# Fitting a nanobody to a Lactobacillales minor capsid protein

This site on a minor capsid protein from Lactobacillales posed a mixed chemical problem. Its strands carried aromatic rings among acidic, basic and amide side chains, so a binder had to cover greasy surface while accommodating polar groups that are costly to take out of water.

The target sequence: MLKVDPKMLVDTIKYSEYQGTDDVYQEAKYAEPIIIDYVRIDRNQVFSRDATQTKVIAEAVIFCFASATDPLPEFKEQSLIIFDGKEYILQRVITNKEPFQNVIFNYELEVL

The starting nanobody: EVQLVESGGGLVQAGGSLRLSCVASGITISRHFMAWYRQPPGNERDWVATIPYRFTMYADSVKGRFTVSRDNAKNTLYLQMNSLEPEDTATYYCWDMRTGIWGQGTLVTVSS

In silico complex, binder last:
């Protein structure tokens, strides 16, 4: 199993899972926020790799590790991620797995 | 075709240094979690270091002696190994966590 230094996982976020759109008002619905501890927030923007047009595809990346992050839900795109007093929309969930076992090592959460 | 190719291994005396390279082709690794593993003779592959595109994690046995870096222009991952010890003798592999692909390995032998 890959090791993660717990000293790198000092951040906390709130997560409100997207539950679809209200048929009447066409507004997104979210579950009650849960607190997720032992994550790492990288606040550097992520840009597209298209050399002809640069565009921000994430304001931050949240790293969640199966060995430490608590709780570790199945993250759903379009959900809310809350940190630094601001709500972000979860754009993309990247899943990385352990090399010798079919188990999750971490998630990378790209947020805008 | 996706490939990872390690180079830079060889014979070195204890206290010496080597720099390993891992060149990727067929994929862009600039934002991948990449790792170095090593396999001592007659043993299983052991984790050495992991480099997300923005921070680095090391096994305790190599911390302070080994440094992982990445050159995005060359699509190459490096492992700088300083203060080498005989117990560092192993075949060193790079591994791409996103695709699960291993390199072929490069042998490092550290003599007394």
């Amino acid at each position: 199993m890959l090791k993660v230094d717990p000293k790198m996982l000092v951040d906390t976020i709130k997560y409100s899972e997207y539950q679809g759109t209200d048929d009447v008002y066409q507004e997104a619905k979210y579950a009650e926020p849960i607190i997720i501890d032992y994550v790492r927030i990288d606040r550097n923007q992520v840009f597209s790799r298209d050399a002809t047009q640069t565009k921000v595809i994430a304001e931050a990346v949240i790293f969640c590790f199966a060995s430490a992050t608590d709780p570790l839900p199945e993250f759903k795109e379009q959900s809310l991620i809350i940190f630094d007093g601001k709500e972000y929309i979860l754009q993309r969930v990247i899943t990385n797995k352990e090399p010798f076992q079919n188990v999750i090592f971490n998630y990378e959460l790209e947020v805008l | 075709e996706v490939q990872l190719v390690e180079s830079g291994g060889g014979l070195v005396q204890a206290g010496g240094s080597l720099r390993l390279s891992c060149v990727a082709s067929g994929i862009t690794i600039s934002r991948h979690f990449m790792a170095w593993y090593r396999q001592p003779p007659g043993n299983e592959r052991d984790w050495v270091a992991t480099i997300p595109y923005r921070f680095t994690m090391y096994a305790d046995s190599v911390k302070g002696r080994f440094t992982v870096s990445r050159d995005n222009a060359k699509n190459t991952l490096y492992l700088q190994m300083n203060s080498l010890e005989p117990e560092d003798t192993a075949t060193y592999y790079c591994w791409d966590m996103r695709t699960g692909i291993w390199g072929q390995g490069t042998l490092v032998t550290v003599s007394s």

Every structure and every effect on binding described here came from computation, not experiment. Residues are numbered sequentially along each chain, not by an antibody scheme, and all mutations were in the binder. Each candidate was built from and compared with the current lead, initially the starting nanobody.

## 1. R98V

Predicted affinity decreased following R98V. In CDR3, R98 had rested against target I94, close to the like-charged target R92. Valine removed that charge, but no reliable pose emerged to explain why it fared worse.

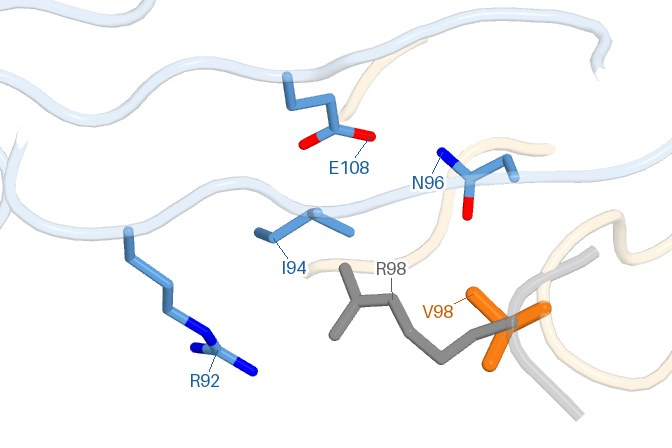
R98V beside target R92, I94 and E108, with the old side chain gray, the new one orange and target residues blue. Dashes in these pictures mark polar contacts in a single prediction; only those that persist from model to model count as bonds in the text.

## 2. R54D/M97R

With R54D/M97R, computed affinity worsened. R54 in CDR2 had formed a salt bridge with target D42, and M97 in CDR3 had lain against target N96 and F105. The candidate could not be placed confidently, so repulsion from D42 was only one possible cause.

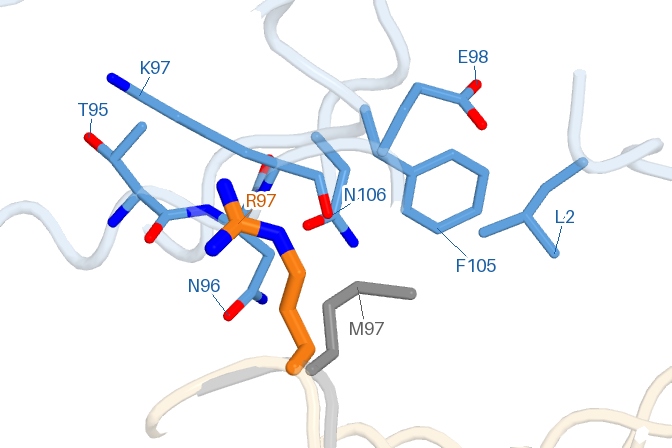
M97R, laid onto the earlier design's pose, near target N96, K97 and F105.

## 3. F33S

When F33S was introduced, the modelled complex was far tighter, and this became the current lead. The CDR1 phenylalanine had pressed against target F63, F65, F105 and E108, whereas serine hydrogen-bonded to target N96 and E108. Binder T50 and P52 also gained packing against target F105, and P52 against F65, although binder W47 and M57 lost some. A small hydroxyl apparently suited the polar partners and let its neighbours close in.

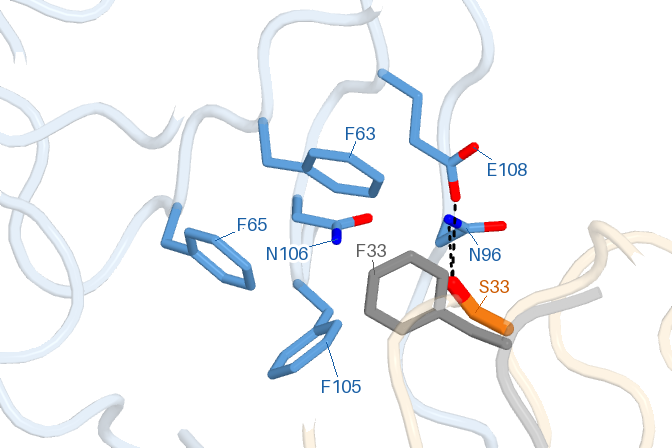
F33S among target F63, F65, N96, F105 and E108.

## 4. T28N

Expected affinity after T28N was essentially unchanged. T28 in CDR1 had no lasting partner, while asparagine lay against target R49 and hydrogen-bonded to it. That bond may merely have replaced one to water, and the mutation was not kept.

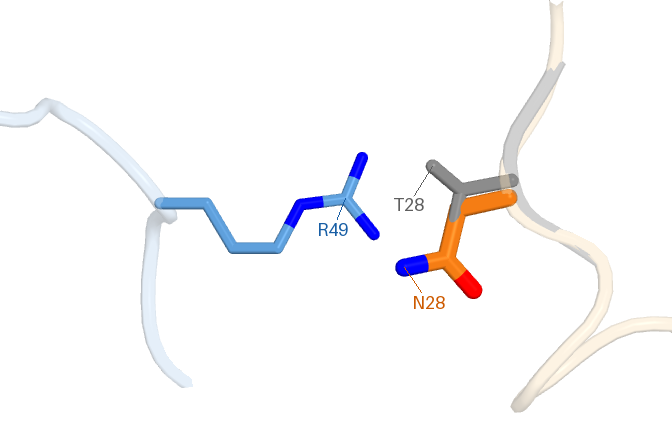
T28N beside target R49.

## 5. S30W

The model estimated that S30W diminished binding. Tryptophan reached target R49 from a previously unengaged CDR1 position, but binder T50 and P52 lost their recently gained aromatic contacts. Peripheral packing seemed a poor exchange for central packing.

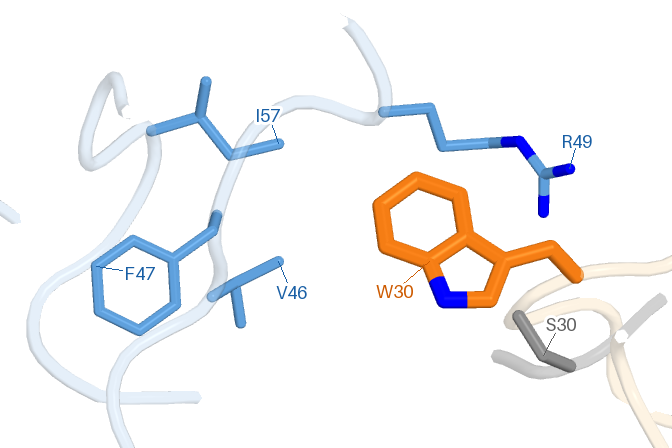
S30W near target V46, F47 and R49.

## 6. R31K/S33A/F55L

Predicted affinity fell sharply following R31K/S33A/F55L. R31 had touched target V46, and F55 in CDR2 had covered target M8, R40 and F65. Alanine could not make the hydrogen bonds of the S33 hydroxyl, but with simultaneous mutations and no trustworthy pose, blame could not be assigned.

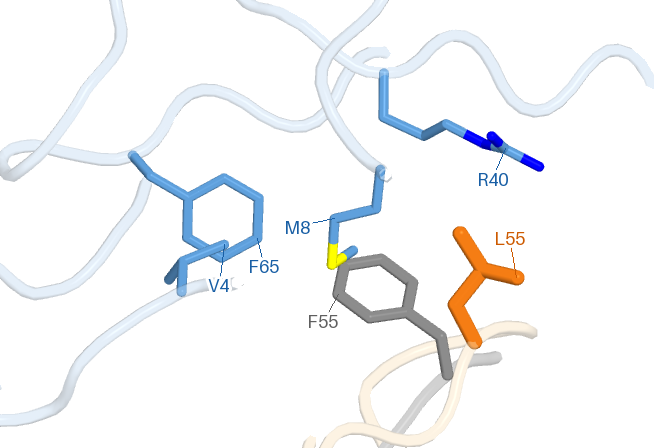
F55L near target M8, R40 and F65.

## 7. S33D

With S33D, computed affinity worsened greatly. Aspartate kept a hydrogen bond to target N96 and added one to N106, but put a negative charge beside target E108, serine's former partner. Repulsion between the carboxylates probably outweighed the new bond.

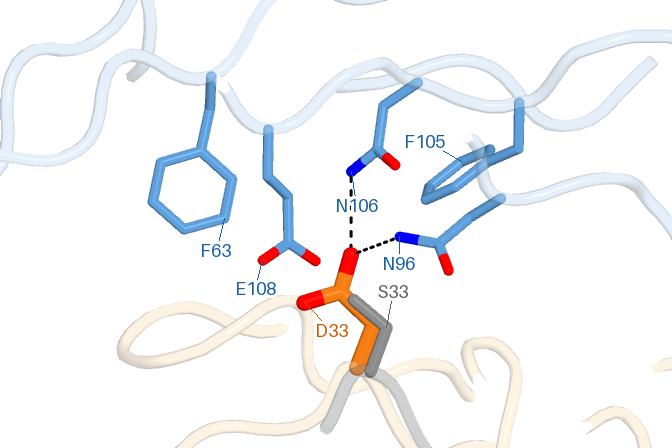
S33D beside target N96, N106 and E108.

## 8. S33R/R54L/R98E

When S33R/R54L/R98E was introduced, the predicted complex was far weaker. The mutations removed the S33 hydroxyl and the current lead's salt bridges from R54 to target D42 and from R98 to target E108. Any of these losses could have mattered, and the new pose was too uncertain to interpret.

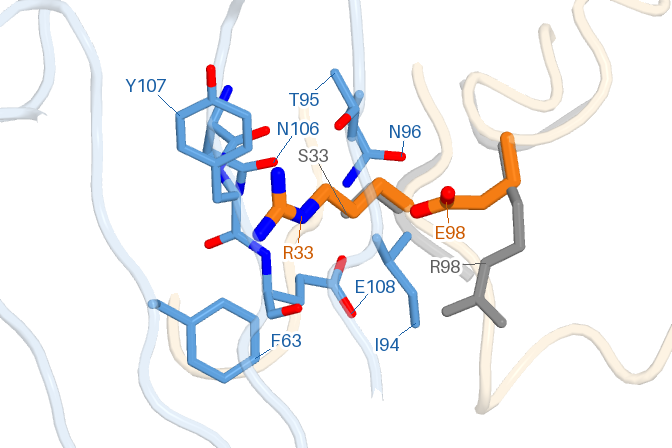
S33R and R98E, laid onto the earlier design's pose, near target I94, N96 and E108.

## 9. P52Y/R54T

Expected affinity improved after P52Y/R54T, and both CDR2 mutations were carried forward. Proline had contacted target F65 and F105, and tyrosine extended that coverage to F63. Threonine replaced the salt bridge to target D42 with a hydrogen bond and close packing. Elsewhere, framework Y37 and W47 gained contacts with target L2 and K3, respectively, while binder S33 lost its bond to target N96. A ring plausibly suited the aromatic cluster, though neither mutation was tested alone.

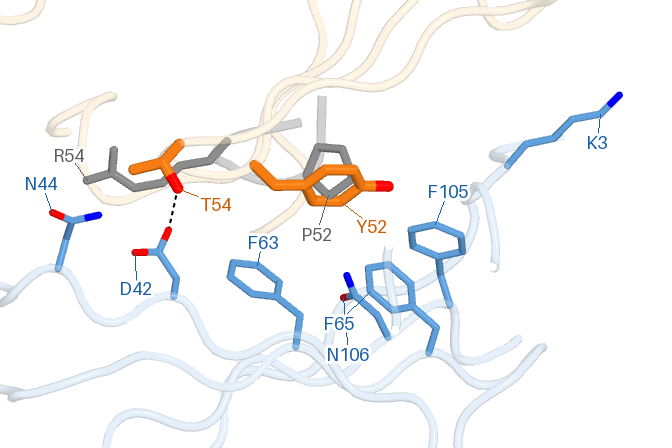
P52Y and R54T with target D42, F63, F65 and F105.

## 10. F55Y/W95S

By the model's estimate, F55Y/W95S greatly diminished binding. Y55 retained the packing against target M8, R40 and F63 and added a hydrogen bond to R40. In CDR3, however, W95 had covered target L2 and P99, and serine only grazed P99. Binder Y52, Y53 and T54 also lost contacts. Removal of the large indole was a plausible cause, but it was not isolated.

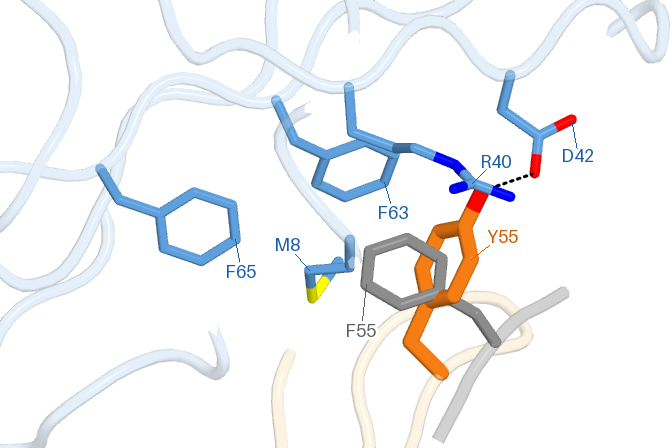
F55Y beside target M8, R40 and F63.

## 11. S33F

Predicted affinity dropped steeply following the reversion S33F. Phenylalanine gave up the hydrogen bond to target E108 and settled against target F105, which binder Y52 no longer reached. The two binder rings appeared to compete for the same space.

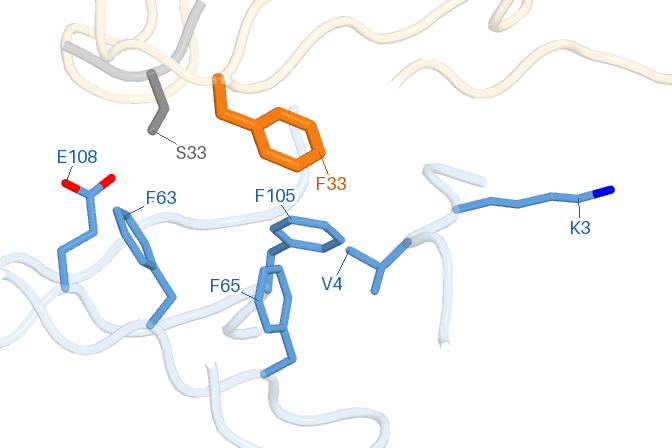
S33F near target F63, F65, F105 and E108.

## 12. T28D/S33F/M57I

With T28D/S33F/M57I, computed affinity worsened. The pose shifted, and F33, lacking serine's hydrogen bond, lay against target V4, M8, F63 and F65, while binder Y52 lost target F65 and F105. In CDR2, I57 kept target V4 and D5 but traded M8 for K3, and position 28 stayed unengaged. This again suggested crowding at 33.

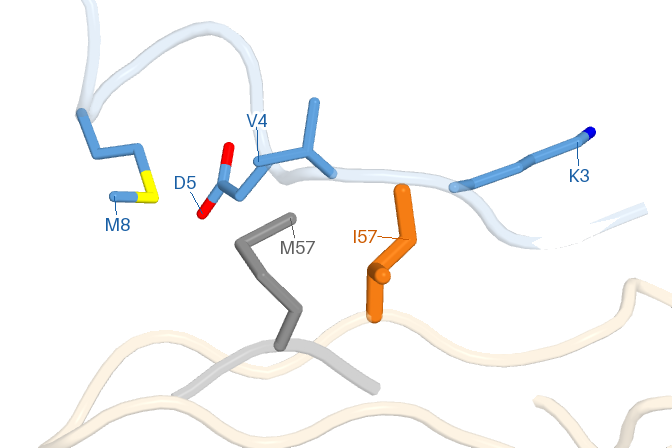
M57I beside target K3, V4, D5 and M8.

## 13. R31E/R98G

When R31E/R98G was introduced, the modelled complex was weaker. The arginines had leaned on target V46 and I94, respectively, whereas E31 only brushed target F47 and G98 scarcely reached target N96. Lost packing may have outweighed any relief of repulsion from target R92.

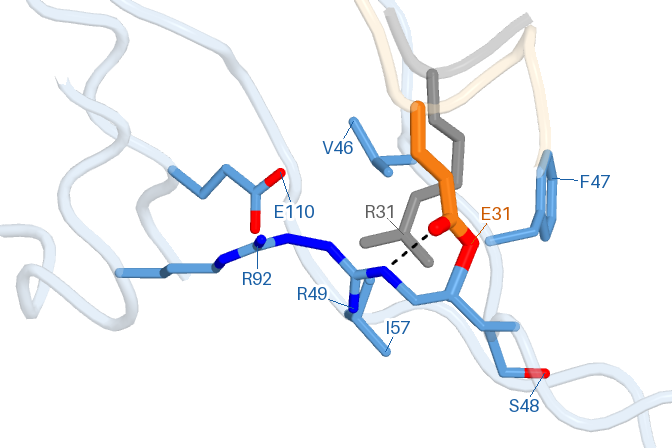
R31E near target V46, F47 and R49.

## 14. Y53F

Expected affinity after Y53F was about the same, and tyrosine stayed. Phenylalanine preserved this CDR2 residue's packing against target V61 and F63 but lost its hydrogen bond to target E108, suggesting that the hydroxyl contributed little.

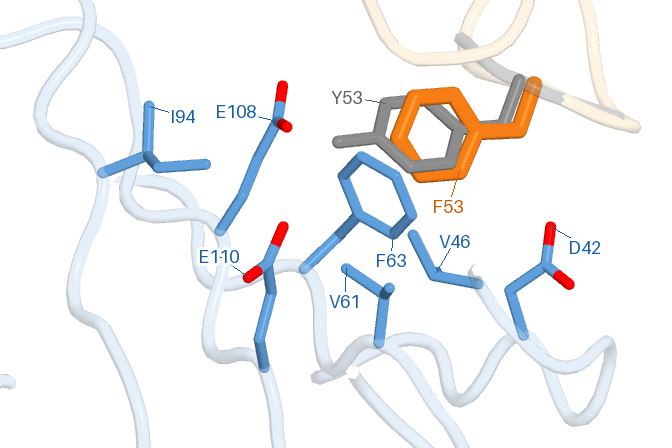
Y53F with target V61, F63 and E108.

## 15. T50S/M97E/R98L

The model estimated that T50S/M97E/R98L severely diminished binding. T50 had hardly reached target L2, but M97 had nestled among target L2, N96 and F105, and R98 against target I94. Burying a carboxylate in methionine's place could have been costly, though without a dependable pose this remained conjecture.

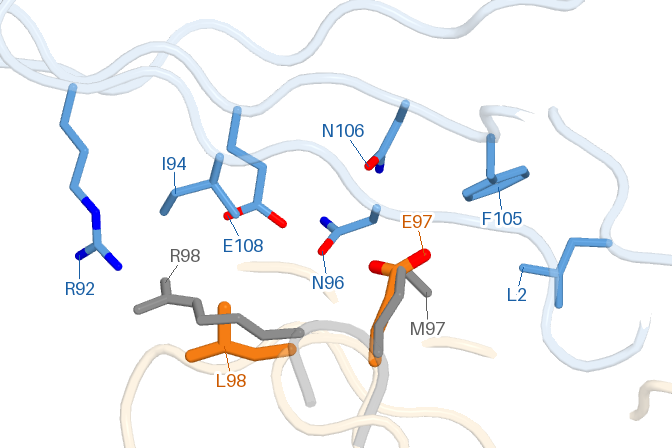
M97E and R98L near target L2, I94, N96 and F105.

## 16. G26D/R31H/M57E

Predicted affinity increased following G26D/R31H/M57E, making this the current lead. Histidine kept arginine's contact with target V46, added packing against target F47 and hydrogen-bonded to its backbone. E57 touched target V4, D5 and M8 as methionine had, and position 26 in CDR1 remained without a steady partner. Binder Y53 exchanged target V61 and E108 for D42, N44 and the Q45 backbone. Closer engagement of this stretch of the target may have explained the gain, but no single mutation could be credited.

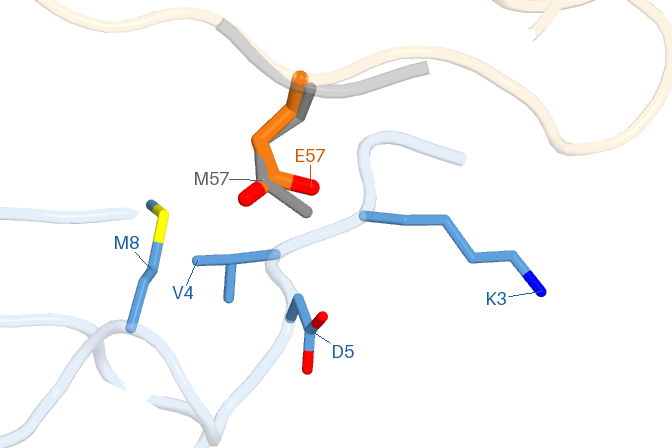
M57E beside target V4, D5 and M8.

## 17. S30W/E57M

With S30W/E57M, computed affinity was roughly maintained, and neither mutation was kept. Unlike serine, W30 reached target R49, while M57 held target V4 and M8 but not D5. Binder T54 gained a hydrogen bond to target N44, and binder H31 lost its bond to the target F47 backbone, so gains and losses may have cancelled.

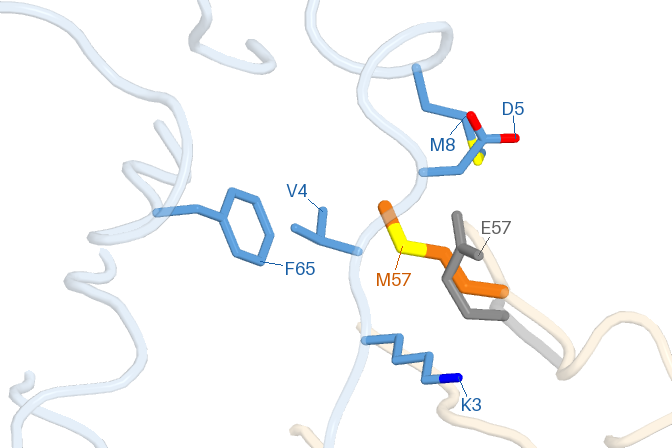
E57M near target V4, D5 and M8.

## What this target wants from a binder

The best design was candidate 16, which carried G26D/R31H/F33S/P52Y/R54T/M57E. Its interface was modelled with confidence, and it was predicted to bind far better than the starting nanobody.

The final sequence: EVQLVESGGGLVQAGGSLRLSCVASDITISHHSMAWYRQPPGNERDWVATIYYTFTEYADSVKGRFTVSRDNAKNTLYLQMNSLEPEDTATYYCWDMRTGIWGQGTLVTVSS

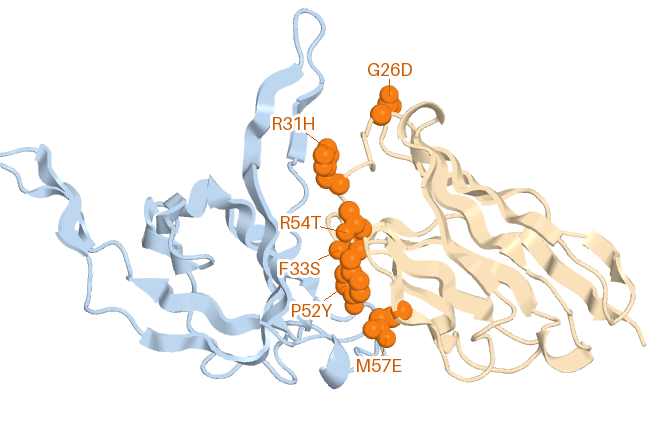
The whole final complex, with the target pale blue, the binder pale orange and side chains that differ from the start as orange spheres.

Most clearly, the predictions favored a small, neutral hydrogen-bond donor at binder position 33, facing target E108. Around it, the best design placed aromatic rings at 52, 53 and 55 over the target's F63, F65, F105 and M8, and either tyrosine or phenylalanine served at 53 when tested. Evidence from combined mutations also favored threonine at 54 beside target D42 and histidine at 31 against target V46 and F47.

The favored designs all kept bulky, hydrophobic W95 and M97 near target L2, P99 and F105, along with R98, which in the final model touched target I94 and formed a salt bridge with E108. Framework Y37, R45, W47 and W102 covered the target's N-terminus and its P99 and F100 loop, but were never varied.

The predictions argued against phenylalanine or an acid at 33, against replacing R98, and against combinations that shrank W95 or put a charge at 97. New contacts with target R49 brought no predicted gain.